Side-chain changes in a minibinder against a DNA polymerase beta domain protein

The target was the DNA polymerase, beta domain protein region, from the Terrabacteria group.

Target sequence: MAKKHVEIIVQDFIKALKGKNVRVEKAILYGSYAKGKATEDSDIDVAIISPDFGQDYLEEAVMLKEISEDIDLDISPRPYSLDEFKKGRRGQFLYDEIISKGKSINI

Starting minibinder sequence: MTYDERRERALREILPRNGELKEAFEKAVAELSRLSGVSEAYITRFSAYWVVKMGVPLAAFVAWLQRRVRWLQ

This is the structural model for those sequences.
């Protein structure tokens, strides 16, 4: 899978989020695509950091997933608030998998 | 969608042995299907994404489904 193709898909998703008035502070590709181990069946794992998140994880995650399905069904988005992102620590999924191993995508 | 099929199988294995939470899940799926017109199979796949892939605790997800059922009544 070409790295360029996945980055374009994630950038299209970010554009869609902005069109829905979600302020995107940071987008981080993680998981198999970030590690270069993805297959055709792999999710496109992306964390979205936004000042608009942090109130209700499940509702925010469902909203992100619904928007992502207009772009690519394989996108698997996770919402994080600015506060959660700043407070990320070892032992948490956010730090261990996203902050430490992820790749930032140009917004 | 082979990956989605694996998630669905995994969810069925997670549904608990004691049956109380499993019964609540199955009831909520059936009611949501009846009220919305969406198939139970689709709702089960939706649930597997959230519980298995996204790691939402099963009890919290069942509560979310029950809220959706209540809202549609």
């Amino acid at each position: 899978m070409a790295k360029k193709h996945v980055e374009i898909i994630v950038q299209d998703f970010i554009k869609a989020l902005k069109g829905k008035n979600v302020r995107v502070e940071k987008a981080i590709l993680y998981g198999s695509y970030a590690k270069g181990k993805a297959t055709e069946d792999s999710d496109i794992d992306v964390a979205i950091i936004s000042p608009d998140f942090g109130q209700d994880y499940l509702e925010e995650a469902v909203m992100l997933k619904e928007i992502s399905e207009d772009i690519d069904l394989d996108i698997s988005p996770r919402p994080y608030s600015l506060d959660e992102f700043k407070k990320g620590r070892r032992g948490q999924f956010l730090y261990d998998e996203i902050i430490s191993k992820g790749k930032s995508i140009n917004i | 969608m082979t990956y989605d099929e694996r998630r669905e199988r995994a969810l069925r294995e997670i549904l608990p042995r004691n049956g109380e939470l499993k019964e609540a899940f199955e009831k909520a799926v059936a009611e949501l299907s009846r009220l919305s017109g969406v198939s139970e199979a689709y709702i089960t796949r939706f649930s597997a994404y959230w519980v298995v892939k996204m790691g939402v605790p099963l009890a919290a997800f069942v509560a979310w489904l029950q809220r959706r059922v209540r809202w549609l009544q």

All structures and binding effects described here were predicted by a model, and experiments might show something different.

1. Changing the binder's Lys53 to His was predicted to lower binding to the target. In the starting design, this lysine on helix 3 lay against the target's Asp43 and formed salt bridges with Asp43 and Asp45. Histidine gave those up and made a hydrogen bond to the target's Ser76 instead. Being shorter than lysine and mostly uncharged near neutral pH, it was probably a poorer partner for the acidic patch. The starting design remained the running best.

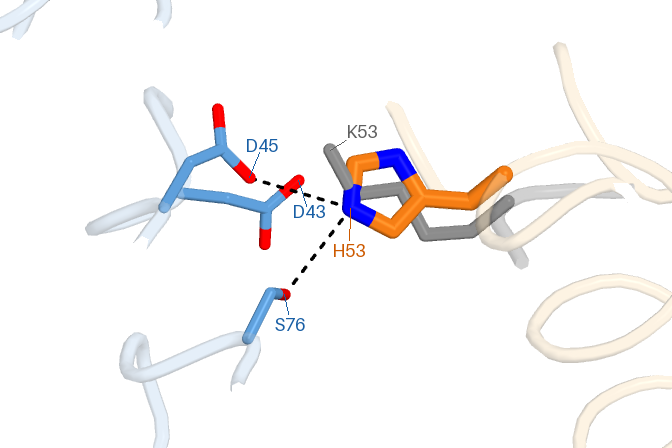
Binder Lys53 to His, with the old side chain in gray, the new one in orange, and the target's Asp43, Asp45 and Ser76 in blue. Each close-up shows one of several predicted models, with close polar atoms joined by dashes; some don't hold up in repeat predictions, and the text doesn't count them.

2. With the binder's Tyr49 changed to Trp, predicted affinity went sharply down. The tyrosine, also on helix 3, had rested against the target's Lys65 and hydrogen-bonded to its Ser76. The tryptophan variant could not be placed reliably on the target, so there were no new contacts to examine. The larger ring may not have fitted, or may have been unable to offer a hydrogen bond where tyrosine did. Tyr49 was kept.

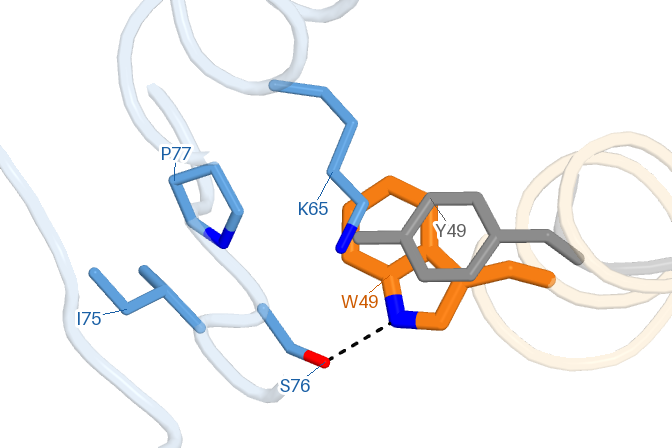
Binder Tyr49 to Trp, shown with the target's Lys65, Ile75, Ser76 and Pro77.

3. The next change was Tyr49 to Glu, and the binder's modelled hold on the target became far looser. Where tyrosine had engaged the target's Lys65 and Ser76, glutamate produced no trustworthy bound arrangement. An acid might seem a natural partner for a nearby lysine, but this one removed the aromatic ring, could not ordinarily donate a hydrogen bond, and added negative charge near an already acidic surface. Any of these could have contributed, and the change was dropped.

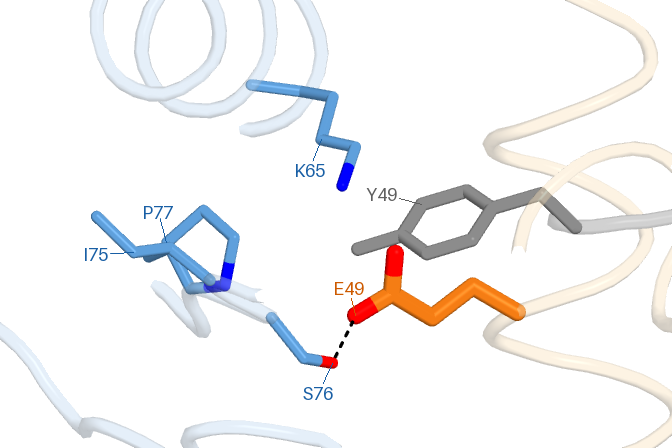
Binder Tyr49 to Glu, shown with the target's Lys65, Ile75, Ser76 and Pro77.

4. The predicted grip of the Lys53 to Asn variant loosened greatly. The binder's lysine had paired with the target's Asp43 and Asp45, whereas the short, neutral asparagine left the whole docking uncertain. Together with the histidine result, this suggested that position 53 needed a positive charge on a side chain long enough to reach the aspartates. The starting design was still the running best.

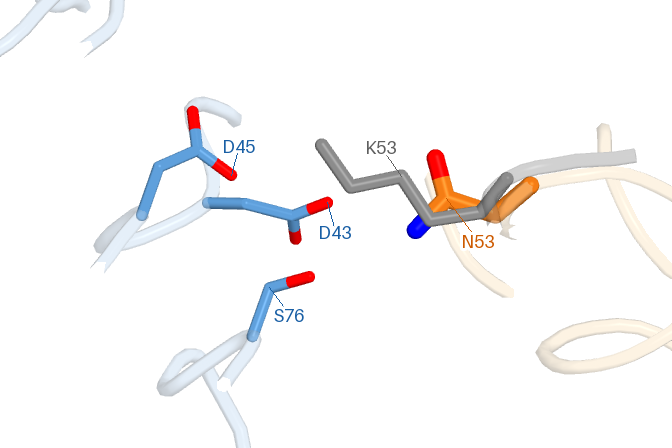
Binder Lys53 to Asn, shown with the target's Asp43, Asp45 and Ser76.

5. The prediction for Phe46 to Met placed it above the running best. Neither the old nor the new side chain at this position on the binder's helix 3 made a consistent contact with the target, so the contacts did not explain the gain. Exchanging a rigid ring for a flexible hydrophobic chain can help neighbouring residues settle, though that was only a possibility here. Met46 was carried forward.

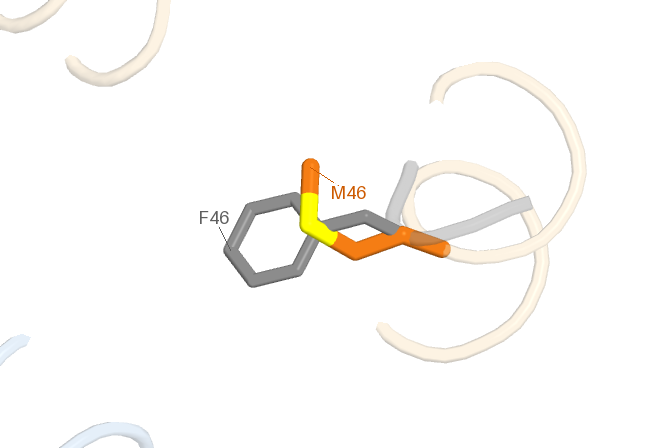
Binder Phe46 to Met, with no target residue near enough to be drawn.

6. Introducing Trp64 to Ile on the binder's helix 4 was predicted to lower binding by a large margin. Tryptophan had covered the target's Leu58 and Val62 and hydrogen-bonded to Glu59, all on a target helix. Isoleucine reached only Leu58, and a new contact between the binder's Met46 and the target's Lys65 did not compensate. Hydrophobic character alone was apparently insufficient, perhaps because a compact, branched side chain could not span the patch as a broad ring did. The running best kept Trp64.

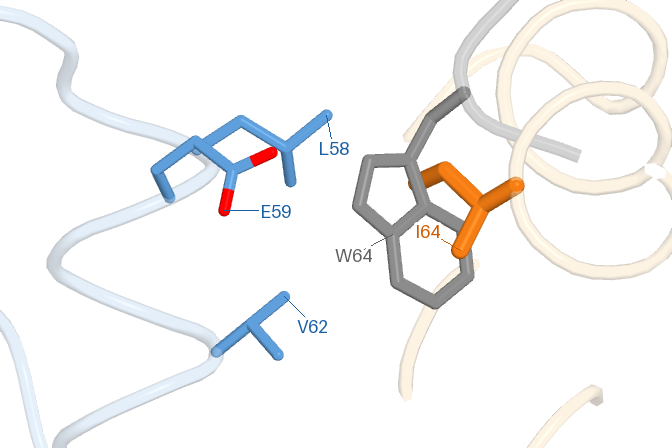
Binder Trp64 to Ile, shown with the target's Leu58, Glu59 and Val62.

7. For Tyr49 to Phe, computed affinity was down steeply. Phenylalanine sat against the target's Lys65 and Ser76 just as the binder's tyrosine had, but without a hydroxyl it lost the hydrogen bond to Ser76. Elsewhere, the binder's Tyr42 gained a hydrogen bond to the target's Glu69, and the binder's Met46 met the target's Lys65, without rescuing the variant. Because tyrosine and phenylalanine differ only by the hydroxyl, this comparison pointed strongly to a need for hydrogen bonding at the tip of the ring. Tyr49 stayed.

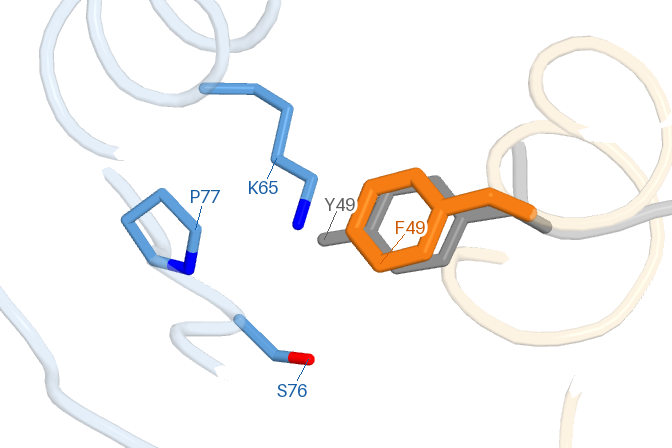
Binder Tyr49 to Phe, shown with the target's Lys65, Ser76 and Pro77.

8. The change was Tyr3 to Lys on helix 1, and the binder's predicted hold became far tighter. Tyrosine had simply leaned on Asp41 and Ser42 in a target loop. Lysine lay along the target's Asp41 and Asp43, made backbone-mediated hydrogen bonds with Asp41, and formed salt bridges with Asp43 and Asp74. The binder's Arg6 also gained a salt bridge to the target's Asp41. A flexible, positive side chain probably suited this cluster of acids much better than a neutral ring. The variant, carrying Lys3 and Met46, became the running best.

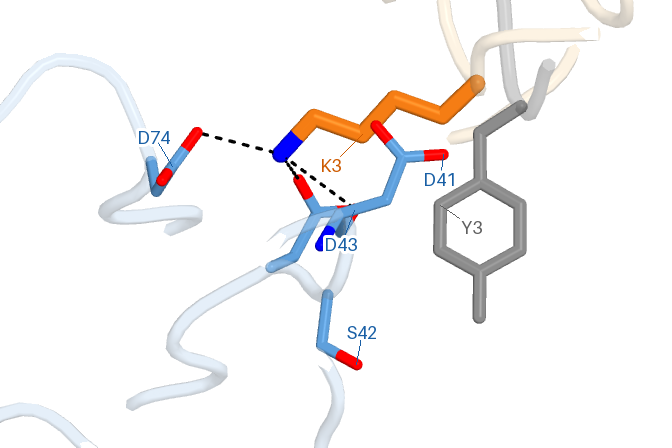
Binder Tyr3 to Lys, shown with the target's Asp41, Ser42, Asp43 and Asp74.

9. The modelled grip of the Met46 to Tyr variant neither tightened nor loosened appreciably. In the running best, the binder's Met46 lay against the target's Lys65, whereas tyrosine only grazed the target's Val62. Trading one contact for the other made little difference, suggesting that the methionine's contact was not a main support of the interface. Met46 was retained.

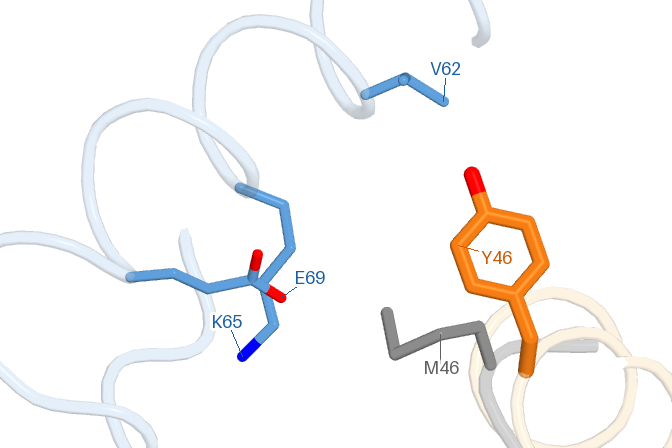
Binder Met46 to Tyr, shown with the target's Val62, Lys65 and Glu69.

10. Trp50 to Phe and Trp64 to Phe, made together, ranked above the running best in predicted binding. On the binder's helix 3, Phe50 kept the tryptophan's contacts with the target's Ala61, Val62 and Lys65 but no longer reached Leu58. On helix 4, Phe64 still covered the target's Leu58 and Val62, and rested against Glu59 instead of hydrogen-bonding to it. The binder's Phe61 came onto the target's Leu58, and the binder's Arg45 formed a salt bridge with the target's Glu69. The binder's Lys3 lost a backbone hydrogen bond to the target's Asp41 and gained a bond to the backbone of the target's Ser42. The smaller rings may have let the helices fit together more closely, but neither change could be credited alone. Both were carried forward.

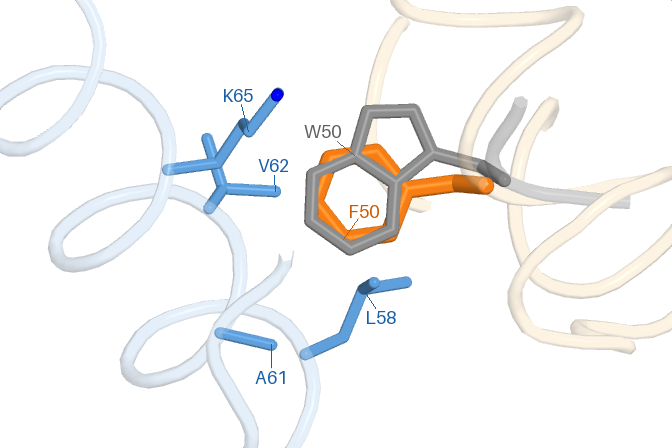
Binder Trp50 to Phe, shown with the target's Leu58, Ala61, Val62 and Lys65.

11. Introducing Arg68 to Phe on the binder's helix 4 was expected to lower binding greatly. Arginine had formed a salt bridge with the target's Glu59, while phenylalanine found no lasting partner. The binder also moved on the target, losing the hydrogen bond from its Tyr49 to the target's Ser76 and the contact of its Met54 with the target's Arg78. The salt bridge may therefore have helped to hold the whole binder in register. Arg68 was kept.

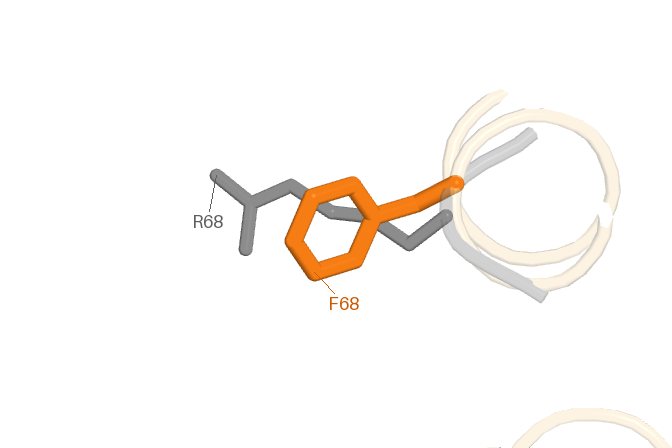
Binder Arg68 to Phe, with the old binder superimposed on the new pose and no target residue near enough to be drawn.

12. For Phe61 to Trp, predicted affinity was essentially flat. The phenylalanine on the binder's helix 4 had touched the target's Leu58, and tryptophan extended that contact to the target's Val62. The added reach brought no evident benefit, possibly because the binder's Phe50 and Phe64 already covered that valine. The running best kept Phe61.

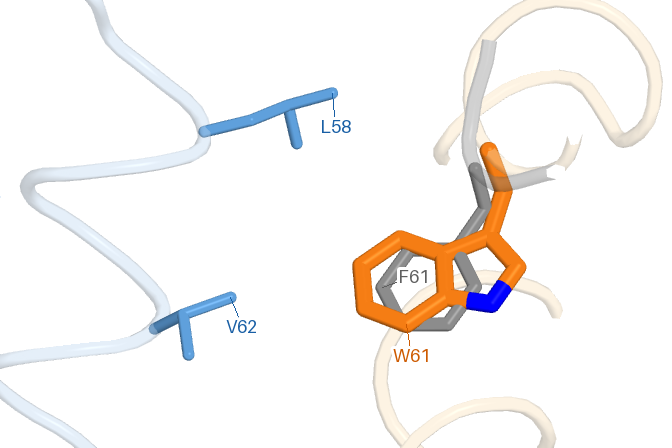
Binder Phe61 to Trp, shown with the target's Leu58 and Val62.

13. The change was Arg45 to Asn on helix 3, and the binder's computed hold stayed about the same. Arginine's salt bridge with the target's Glu69 disappeared, and asparagine made no persistent contact. Meanwhile, the binder's Tyr42 settled against that glutamate and hydrogen-bonded to it. Either the tyrosine compensated or the salt bridge had contributed little, as is common for charge pairs exposed to water. Arg45 remained in the running best.

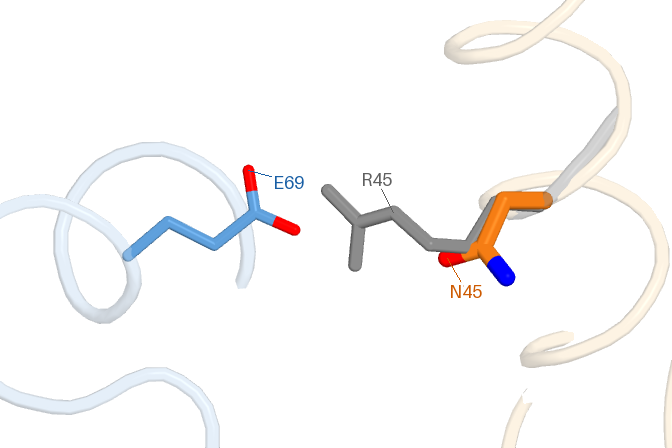
Binder Arg45 to Asn, shown with the target's Glu69.

14. In the variant combining Lys3 to Asp with Met54 to Val, the predicted grip loosened greatly. The binder's Lys3 had contacted the target's Asp41 and Ser42 and formed salt bridges with Asp43 and Asp74. Aspartate instead put a negative charge close to the target's Asp43, and the binder's Arg6 lost its salt bridge to the target's Asp41. On the binder's helix 3, Met54 had lain against the target's Arg78, whereas valine merely brushed the target's Tyr57. The binder's Phe50 gained contact with the target's Leu58. Charge repulsion was a plausible cause of the decline, but it could not be separated from the lost methionine packing. Neither change was kept.

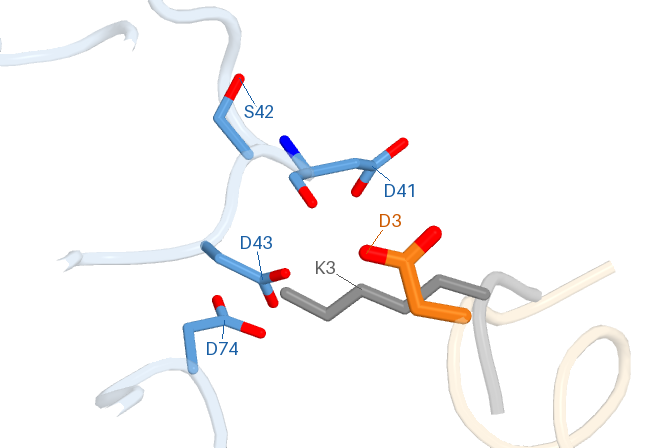
Binder Lys3 to Asp, shown with the target's Asp41, Ser42, Asp43 and Asp74.

15. The prediction for Tyr42 to Ser together with Phe61 to Met placed the variant about level with the running best. Tyr42, on the binder's helix 3, had only skimmed the target's Glu66 and Glu69, and serine made no regular contact. Methionine at binder position 61 touched the target's Leu58 more lightly than phenylalanine had, while the binder's Phe50 picked up contact with that leucine. Both positions appeared tolerant, at least in this combination, perhaps because a neighbour filled in. The running best was unchanged.

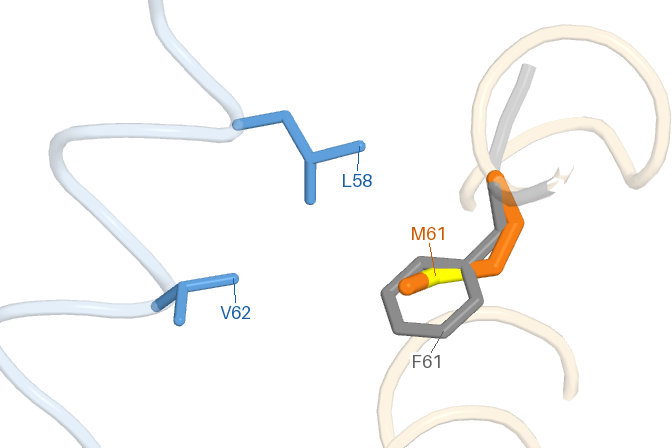
Binder Phe61 to Met, shown with the target's Leu58 and Val62.

16. Introducing Phe50 to Leu was predicted to leave binding roughly intact. The binder's phenylalanine had contacted the target's Ala61, Val62 and Lys65, while leucine sat against the target's Leu58 and Val62. The binder's Tyr49 switched its hydrogen bond from the target's Ser76 to the backbone of the adjacent Pro77, and the binder's Tyr42 gained a hydrogen bond to the target's Glu69. Position 50 thus seemed able to use a hydrophobic side chain without a ring, and Tyr49 seemed able to accept another partner. With no predicted gain, the change was not carried forward.

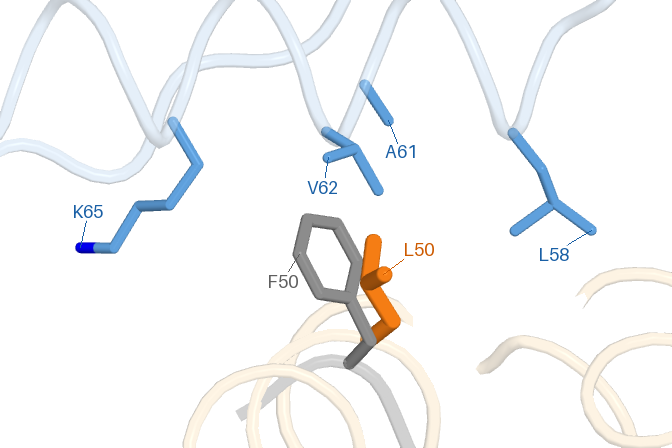
Binder Phe50 to Leu, shown with the target's Leu58, Ala61, Val62 and Lys65.

The best design overall was variant 10, which combined Tyr3 to Lys, Phe46 to Met, Trp50 to Phe and Trp64 to Phe. It ranked far above the starting design in predicted binding, and its interface was modelled with confidence.

Final sequence: MTKDERRERALREILPRNGELKEAFEKAVAELSRLSGVSEAYITRMSAYFVVKMGVPLAAFVAFLQRRVRWLQ

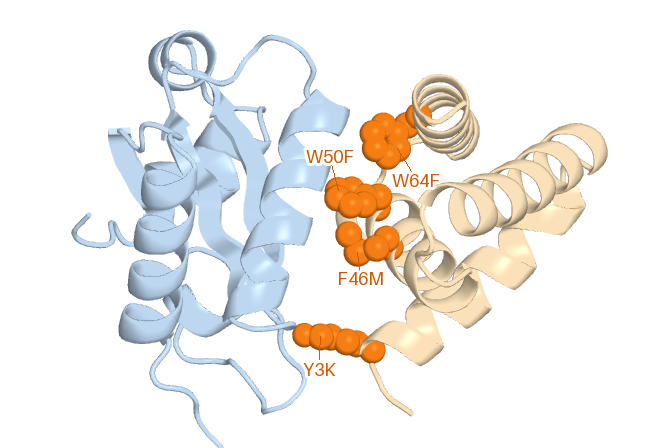
The whole final complex, with the target in pale blue, the binder in pale orange, and the side chains that differ from the start as orange spheres.

Against this target, the predictions favored long, positively charged side chains facing the acidic loops and nearby strand. The binder's Lys3 paired with the target's Asp43 and Asp74, and its Lys53 with the target's Asp43 and Asp45. Its Arg6 and Arg7 added salt bridges to the target's Asp41 and Asp43, respectively. On the target's helical surface, Glu59 was better served by arginine than by phenylalanine at binder position 68, whereas the salt bridge from the binder's Arg45 to the target's Glu69 appeared dispensable.

The predictions also favored hydrophobic cover for the target's Leu58, Ala61 and Val62. Phenylalanines at binder positions 50 and 64 did better as a pair than tryptophans. Leucine served about as well at 50, while 64 appeared to need the breadth of an aromatic ring. At binder position 49, tyrosine outranked every replacement tried, probably because it combined packing against the target's Lys65 with a hydrogen bond at or beside Ser76. Binder position 46 did about equally well with methionine or tyrosine, and position 61 accepted several hydrophobic side chains.

The changes to avoid in the binder, according to the predictions, were shorter, neutral side chains at 53, loss of the tyrosine at 49, a compact aliphatic residue at 64, and an aromatic ring in place of Arg68. An acid at position 3 together with valine in place of Met54 was also strongly disfavored, so the safer choice was to keep lysine facing the target's aspartates and methionine against the target's Arg78.